# A nanobody meets 7,8-dihydroneopterin aldolase

The target is 7,8-dihydroneopterin aldolase from Actinomycetota: MTQKIQIKGLRVYGYHGVMEHERDEGQYFIIDASIKVDAKRASSTDDISNTVSYAEIAQLIADNVRHNPVNLLETLAQRIADEVLLAARPWAKSVKITVSKPDAPIDLYFDTVAVTAKAKRQS

The starting binder is a 114-residue nanobody: QVQLQESGGGLVQAGGSLRLSCAASGSTISDISVGWYRQAPGKQREFVAISSPSIPIYAGSVKGRFTISRDNAKNTVYLQMNSLEPEDTAVYYCNVFLGDRYYWGQGTQVTVSA

The site spans helical stretches of the target, including Glu56 to Asn64 and Thr75 to Ala87, and the loop carrying His67 and Asn68. The nanobody meets it with its three binding loops (CDR1, CDR2 and CDR3) and part of its framework. Residues are numbered sequentially along each chain, without an antibody numbering scheme.

All structures and changes in binding here are computed, and none has been checked by experiment. Each variant is built on, and compared with, the best design so far, called the working design.

## CDR2 and the base of CDR3

Problem: What happens with I55V in CDR2, plus D100P and Y102G in CDR3?

Solution: Predicted binding is stronger, and this becomes the working design. Val55 still brushes target Gln59 but no longer Asp63, Pro100 gains a light touch on target Thr75, and Gly102 gives up the tyrosine's faint contacts. The binder's Phe97 now packs against target Asp82 and Glu83. Removing the tyrosine may give it room, though no replacement is tested alone.

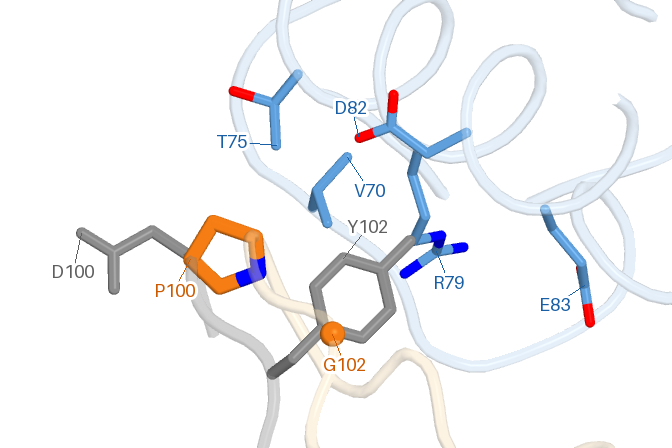
Y102G and D100P near target Thr75, Arg79, Asp82 and Glu83, with old side chains gray, new ones orange and target residues blue. Here and below, any dashes link polar atoms that lie close in one sampled model; the text follows the consensus of the predictions, so the two can differ.

Problem: How does the binder respond to P53V in CDR2 and N95I at the base of CDR3?

Solution: Predicted binding is much weaker, and the variant is dropped. Pro53 rested against target Asp63 and His67, while Asn95 only grazed target Leu86. The variant has no reliable modelled position on the target, so contacts cannot explain the result.

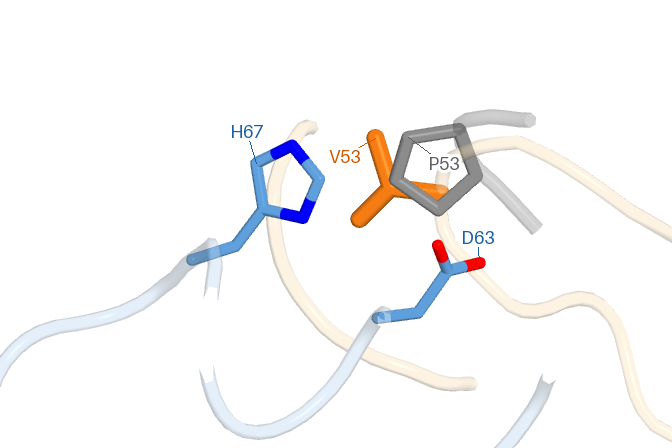
P53V beside target Asp63 and His67.

Problem: What if P53V and N95I come together with P56T in CDR2?

Solution: The modelled interaction gets stronger, and all three replacements enter the working design. Unlike proline, Val53 has a backbone NH, and its backbone hydrogen-bonds to target Asp63 while it keeps the contact with His67. The binder's Ser54 adds a backbone bond to Asp63 and its Ser33 bonds to target Glu83, although its Lys63 loses a salt bridge to target Glu56.

Only P56T separates this variant from the previous one. Since Thr56 merely skims target Glu56, and Ile95 target Leu86, the benefit may come from freeing the CDR2 backbone to settle around Asp63.

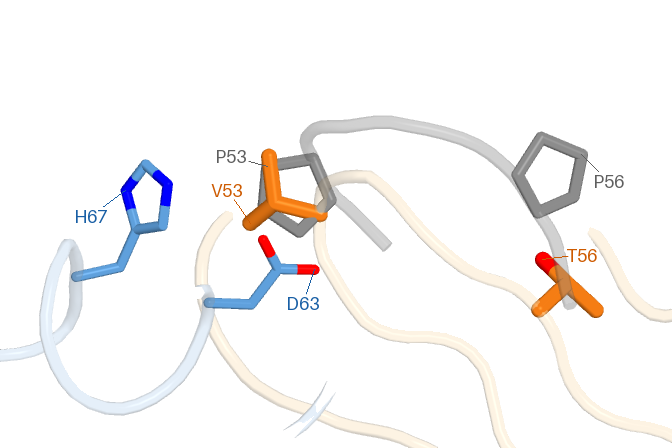
P53V and P56T, shown with target Asp63 and His67.

Problem: What do S52T and S54R do in CDR2?

Solution: They are predicted to impair binding severely and are not kept. Thr52 preserves the serine's hydrogen bond to target Asp63. Arg54 keeps its backbone bond but loses the side-chain bonds to target Gln59 and Asp63, and it brings a positive charge close to target Arg66. The lost bonds and charge repulsion are both plausible causes.

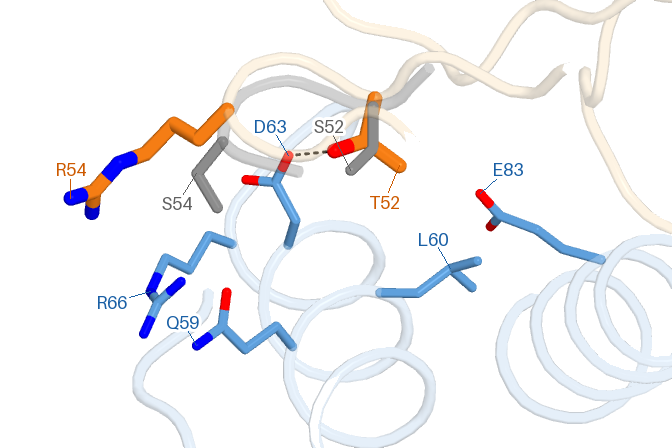
S54R and S52T among target Gln59, Leu60, Asp63 and Arg66.

## CDR1 and the neighbouring loops

Problem: Where do I32L in CDR1 and G102I in CDR3 take the design?

Solution: Predicted binding is stronger, so both join the working design. Leu32 lies against target Asn68, as isoleucine did, and position 102 still makes no lasting contact. The gains appear elsewhere: the backbone of binder Gly99 hydrogen-bonds to target Asn68 and Arg79, and binder Tyr37 bonds to the backbone of target Leu86. This suggests an indirect effect on how the loops sit.

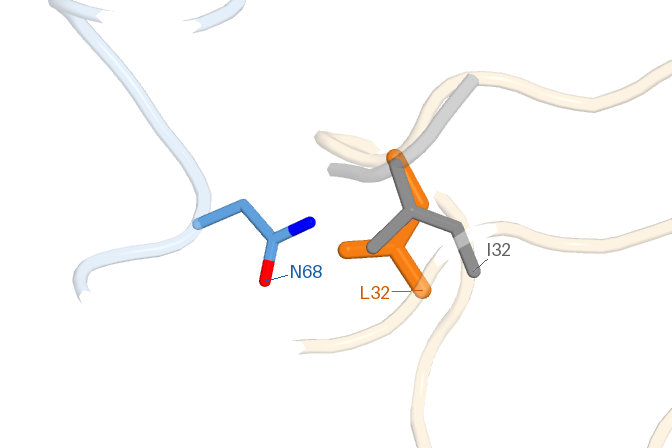
I32L next to target Asn68.

Problem: What comes of S33Y in CDR1 with V53T and S54K in CDR2?

Solution: The modelled interaction gets far weaker, and the working design stands. No dependable bound arrangement emerges. Ser33 bonded to target Glu83, and Ser54 to target Gln59 and Asp63. Tyrosine and lysine would place their polar groups much farther out, perhaps overshooting those partners, while Thr53 makes the side chain beside target His67 more polar.

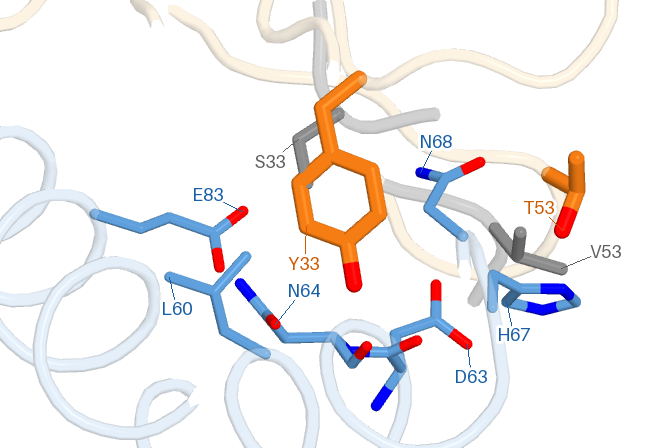
S33Y and V53T near target Asp63, His67, Asn68 and Glu83.

Problem: How does CDR2 fare with V53P, S54L and V55I?

Solution: Predicted binding is much weaker, and none is retained. Pro53 cannot donate a backbone hydrogen bond to target Asp63, Leu54 has no hydroxyl for target Gln59 or Asp63, and Ile55 loses contact with target Glu56. The backbone bonds from binder Phe97 and Gly99 also vanish, suggesting that a disturbance in CDR2 can spread to CDR3.

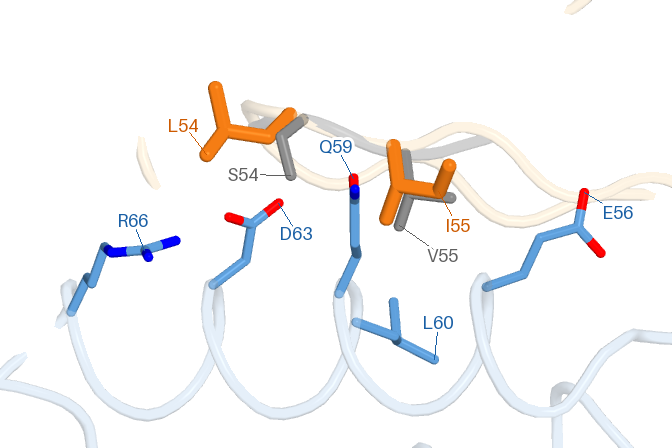
V55I and S54L with target Glu56, Gln59, Leu60, Asp63 and Arg66.

Problem: What about one replacement in each loop: L32I, S52A and G99L?

Solution: This set is predicted to impair binding greatly and is set aside. The binder shifts on the target, and Ile32 now only grazes target Asn68. Ala52 lacks the hydroxyl that bonded to target Asp63. Leu99 leans on target Thr75 and Arg79, but glycine's backbone bonds to Asn68 and Arg79 are gone. The added nonpolar contact seems a poor trade for these hydrogen bonds.

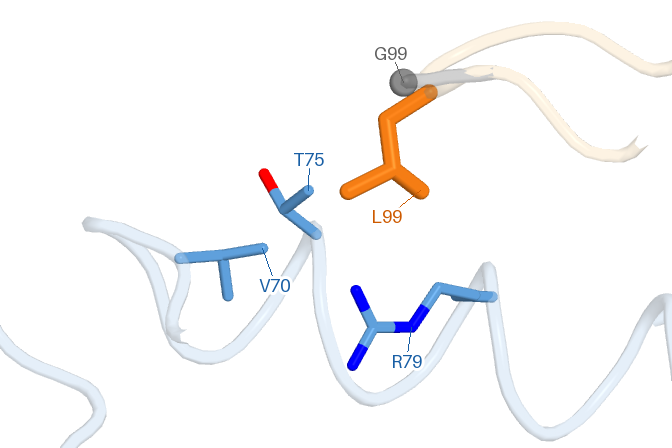
G99L near target Val70, Thr75 and Arg79, with the old binder overlaid on the new pose.

## CDR2 along the Glu56 to Asp63 helix

Problem: What is the effect of V53P, V55I and T56P?

Solution: Predicted binding is weaker, so the working design stays. These restore the starting CDR2. Pro53 touches target Asp63 and His67 but forfeits the backbone bond, Ile55 loses target Leu60, and Pro56 brushes target Glu56 as threonine did. Binder Ser54 also loses its bond to target Gln59. The setback is milder than when V53P and V55I came with S54L, consistent with the serine being valuable.

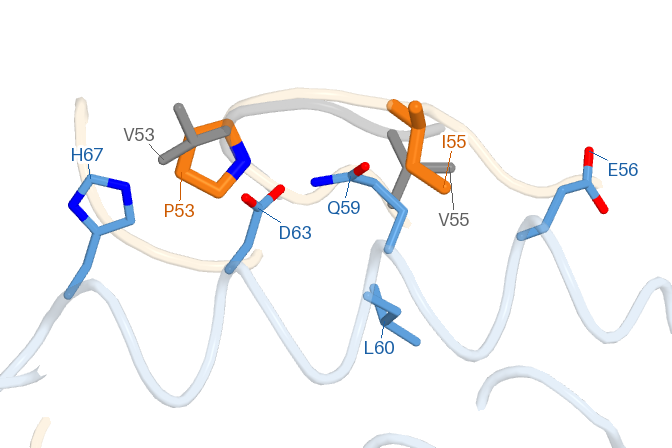
V55I and V53P along target Glu56, Gln59, Leu60, Asp63 and His67.

Problem: How do S33A, S54P and G99L, spread over the three loops, play out?

Solution: The modelled interaction gets much weaker, and the variant is discarded. It finds no convincing placement, so the explanation rests on the old contacts. Alanine removes the hydroxyl that met target Glu83, and proline removes both the hydroxyl and the backbone NH facing target Asp63. Leucine may also crowd the close approach of Gly99 to target Asn68 and Arg79.

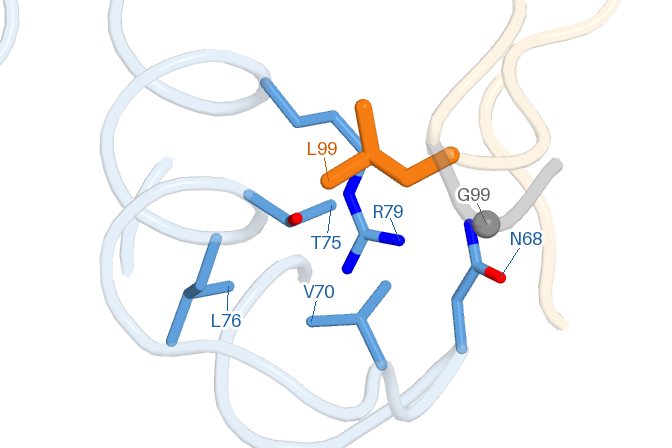
G99L near target Asn68, Thr75 and Arg79, with the variant overlaid on the earlier design's pose.

## The CDR1 edge and position 97

Problem: What follows from D31S in CDR1 and F97I in CDR3?

Solution: Predicted binding is essentially unchanged, and the working design is kept as it was. Ser31 rests on target His67 just as aspartate did. Ile97 keeps the backbone bond to target Asn68 and the packing against Glu83, exchanging Leu86 for Arg79. In this pairing, neither the charge at 31 nor the aromatic ring at 97 appears essential.

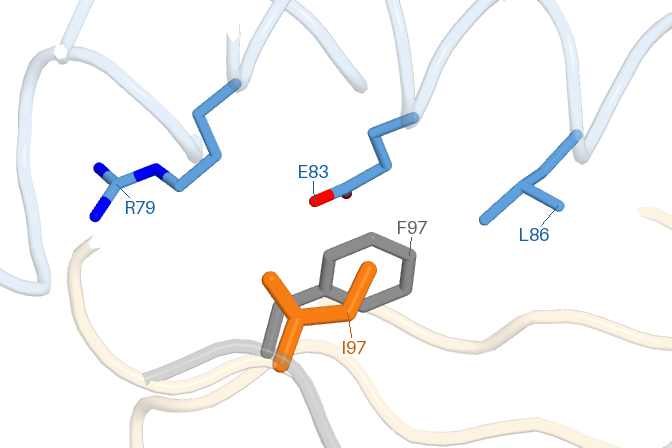
F97I among target Arg79, Glu83 and Leu86.

Problem: What do S52I and I57Y in CDR2 do alongside L98F in CDR3?

Solution: Predicted binding is far weaker, and the replacements go no further. The complex is too uncertain to read new contacts from. Ile52 cannot supply serine's bond to target Asp63. Larger rings also replace Ile57, which lay against target Val52 and Glu56, and Leu98, which skimmed target Asn68. Crowding may therefore add to the damage.

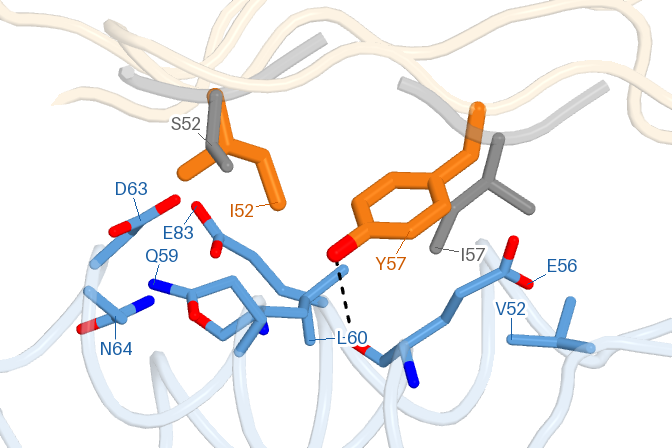
I57Y and S52I near target Val52, Glu56, Leu60 and Asp63.

Problem: What happens when D31S is paired with S54N and I57Q in CDR2?

Solution: The combination is predicted to impair binding sharply and is left behind. No trustworthy pose results. D31S was tolerated earlier, which casts suspicion on CDR2. Asparagine can hydrogen-bond, but may be too long to copy the fit of Ser54 at target Gln59 and Asp63. Glutamine puts a polar group where Ile57 packed against target Val52.

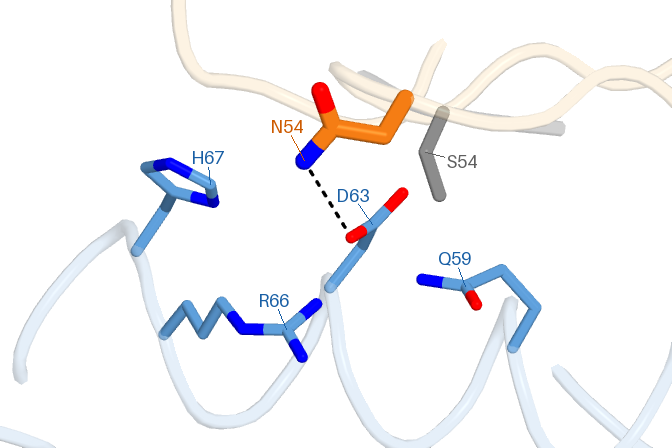
S54N with target Gln59, Asp63, Arg66 and His67.

## The loops facing Asp63 and Glu83

Problem: How do D31T and S33P in CDR1 work with S54D in CDR2?

Solution: Predicted binding is much weaker, and the working design remains. The binder moves, and Pro33 loses serine's bond to target Glu83. Asp54 bonds to target His67 and keeps its backbone bond, but gives up the serine's side-chain bonds and sets a negative charge beside target Asp63. A new backbone bond from Thr31 to target Asn68 apparently cannot compensate.

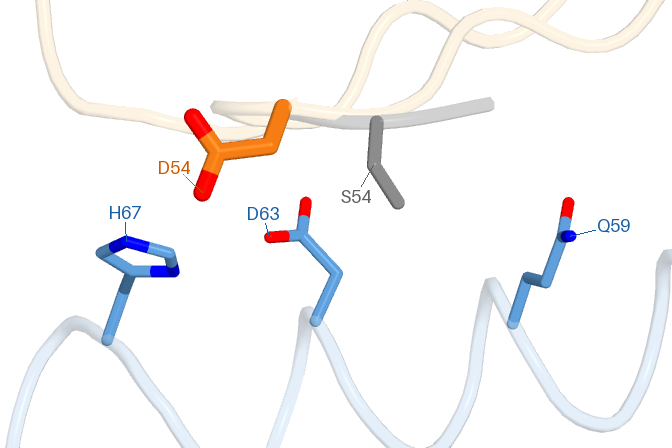
S54D beside target Gln59, Asp63 and His67.

Problem: And if S54D is flanked by V53P and V55I?

Solution: The modelled interaction gets far weaker, so this variant is also dropped. Its placement is unresolved. Chemically, proline removes a backbone donor for target Asp63, while aspartate replaces a hydroxyl donor with a charge likely to repel that same residue.

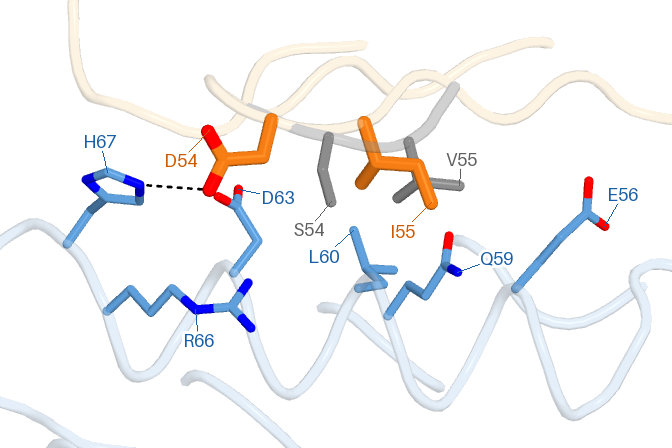
S54D and V55I near target Glu56, Gln59, Leu60 and Asp63.

Problem: What results from V55I in CDR2 with F97L and I102D in CDR3?

Solution: Predicted binding is much weaker, and nothing is carried forward. With no credible pose, the cause is unclear. Val55 fitted against target Glu56, Gln59 and Leu60, where isoleucine may sit less well. Phe97 packed against target Glu83 and Leu86, though a nonaromatic residue was tolerated there before. Position 102 had no stable contact, but aspartate could disturb CDR3 or repel the target's nearby acidic residues.

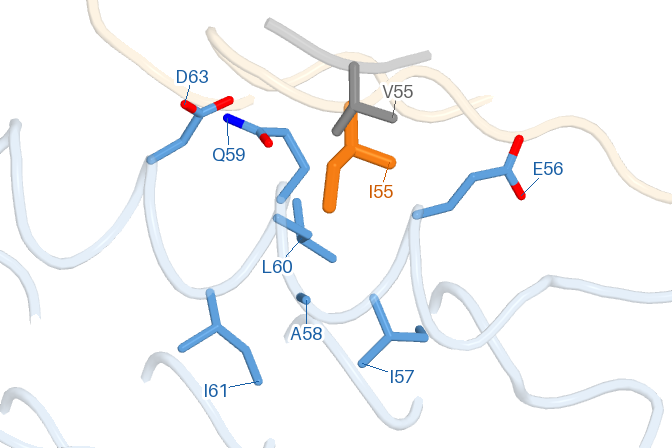
V55I near target Glu56, Gln59 and Leu60, with the variant overlaid on the earlier design's pose.

Problem: How does the interface take S54F in CDR2 and F97W in CDR3?

Solution: The pair is predicted to impair binding heavily and is not adopted. Trp97 keeps phenylalanine's contacts and adds target Arg79. Phe54 packs against target Asp63 and His67 and retains its backbone bond, but cannot make serine's side-chain bonds. That loss is the likelier cause, although tryptophan is not tested alone.

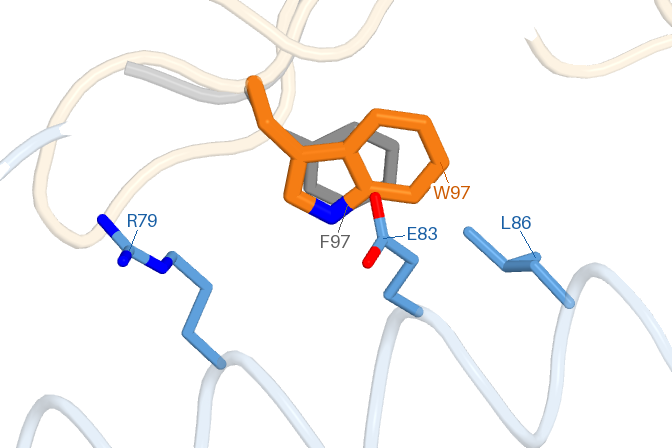
F97W against target Arg79, Glu83 and Leu86.

Problem: What does L32D in CDR1 do together with S54D and V55I in CDR2?

Solution: Predicted binding is far weaker, leaving the working design unchanged. The model cannot place this variant with confidence. Aspartate replaces the leucine that packed against target Asn68, and may be costly to bury there. Asp54 again risks repelling target Asp63, while Ile55 adds bulk beside the helix.

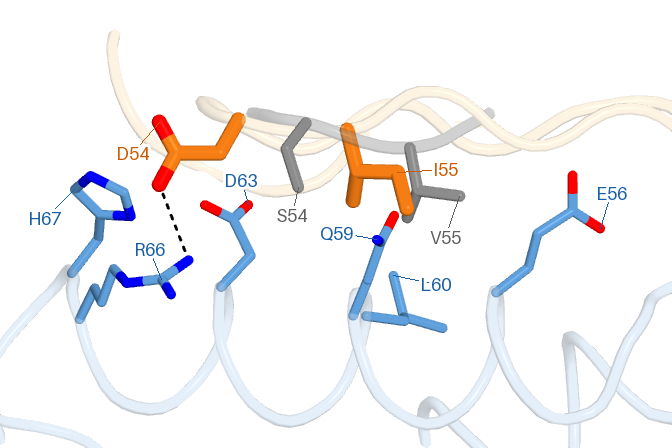
S54D and V55I with target Glu56, Gln59, Leu60, Asp63 and His67.

## What this target wants

The best design overall comes from the fifth variant: QVQLQESGGGLVQAGGSLRLSCAASGSTISDLSVGWYRQAPGKQREFVAISSVSVTIYAGSVKGRFTISRDNAKNTVYLQMNSLEPEDTAVYYCIVFLGPRIYWGQGTQVTVSA

It differs from the start by I32L, P53V, I55V, P56T, N95I, D100P and Y102I. Its predicted binding is much stronger than that of the starting nanobody, with moderate confidence in the modelled interface.

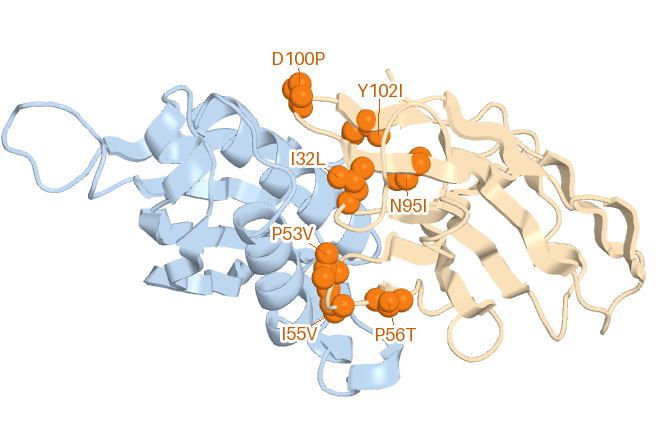
The final complex, with the target pale blue, the binder pale orange and side chains that differ from the start as orange spheres.

The predictions favor small hydrogen-bond donors around target Asp63: serines at binder positions 52 and 54, plus free backbone NH groups at 53 and 54. Val53 covers target His67, Thr56 is preferred to proline in that setting, and Val55 and Ile57 provide compact packing along the helix. Elsewhere, they favor Ser33 facing target Glu83, Leu32 against target Asn68, and Gly99, whose backbone reaches target Asn68 and Arg79. Position 97 suits a hydrophobic residue such as phenylalanine or isoleucine, while framework Tyr37 and Phe47 cover target Leu86 and Ala87.

The predictions argue against returning prolines to CDR2, adding bulk at 55 or 99, and placing charge at 54, between target Asp63 and Arg66. Every variant that replaces Ser33, Ser52 or Ser54 has much weaker predicted binding. Those replacements always come with others, so their individual costs are uncertain, but the pattern favors keeping all three serines.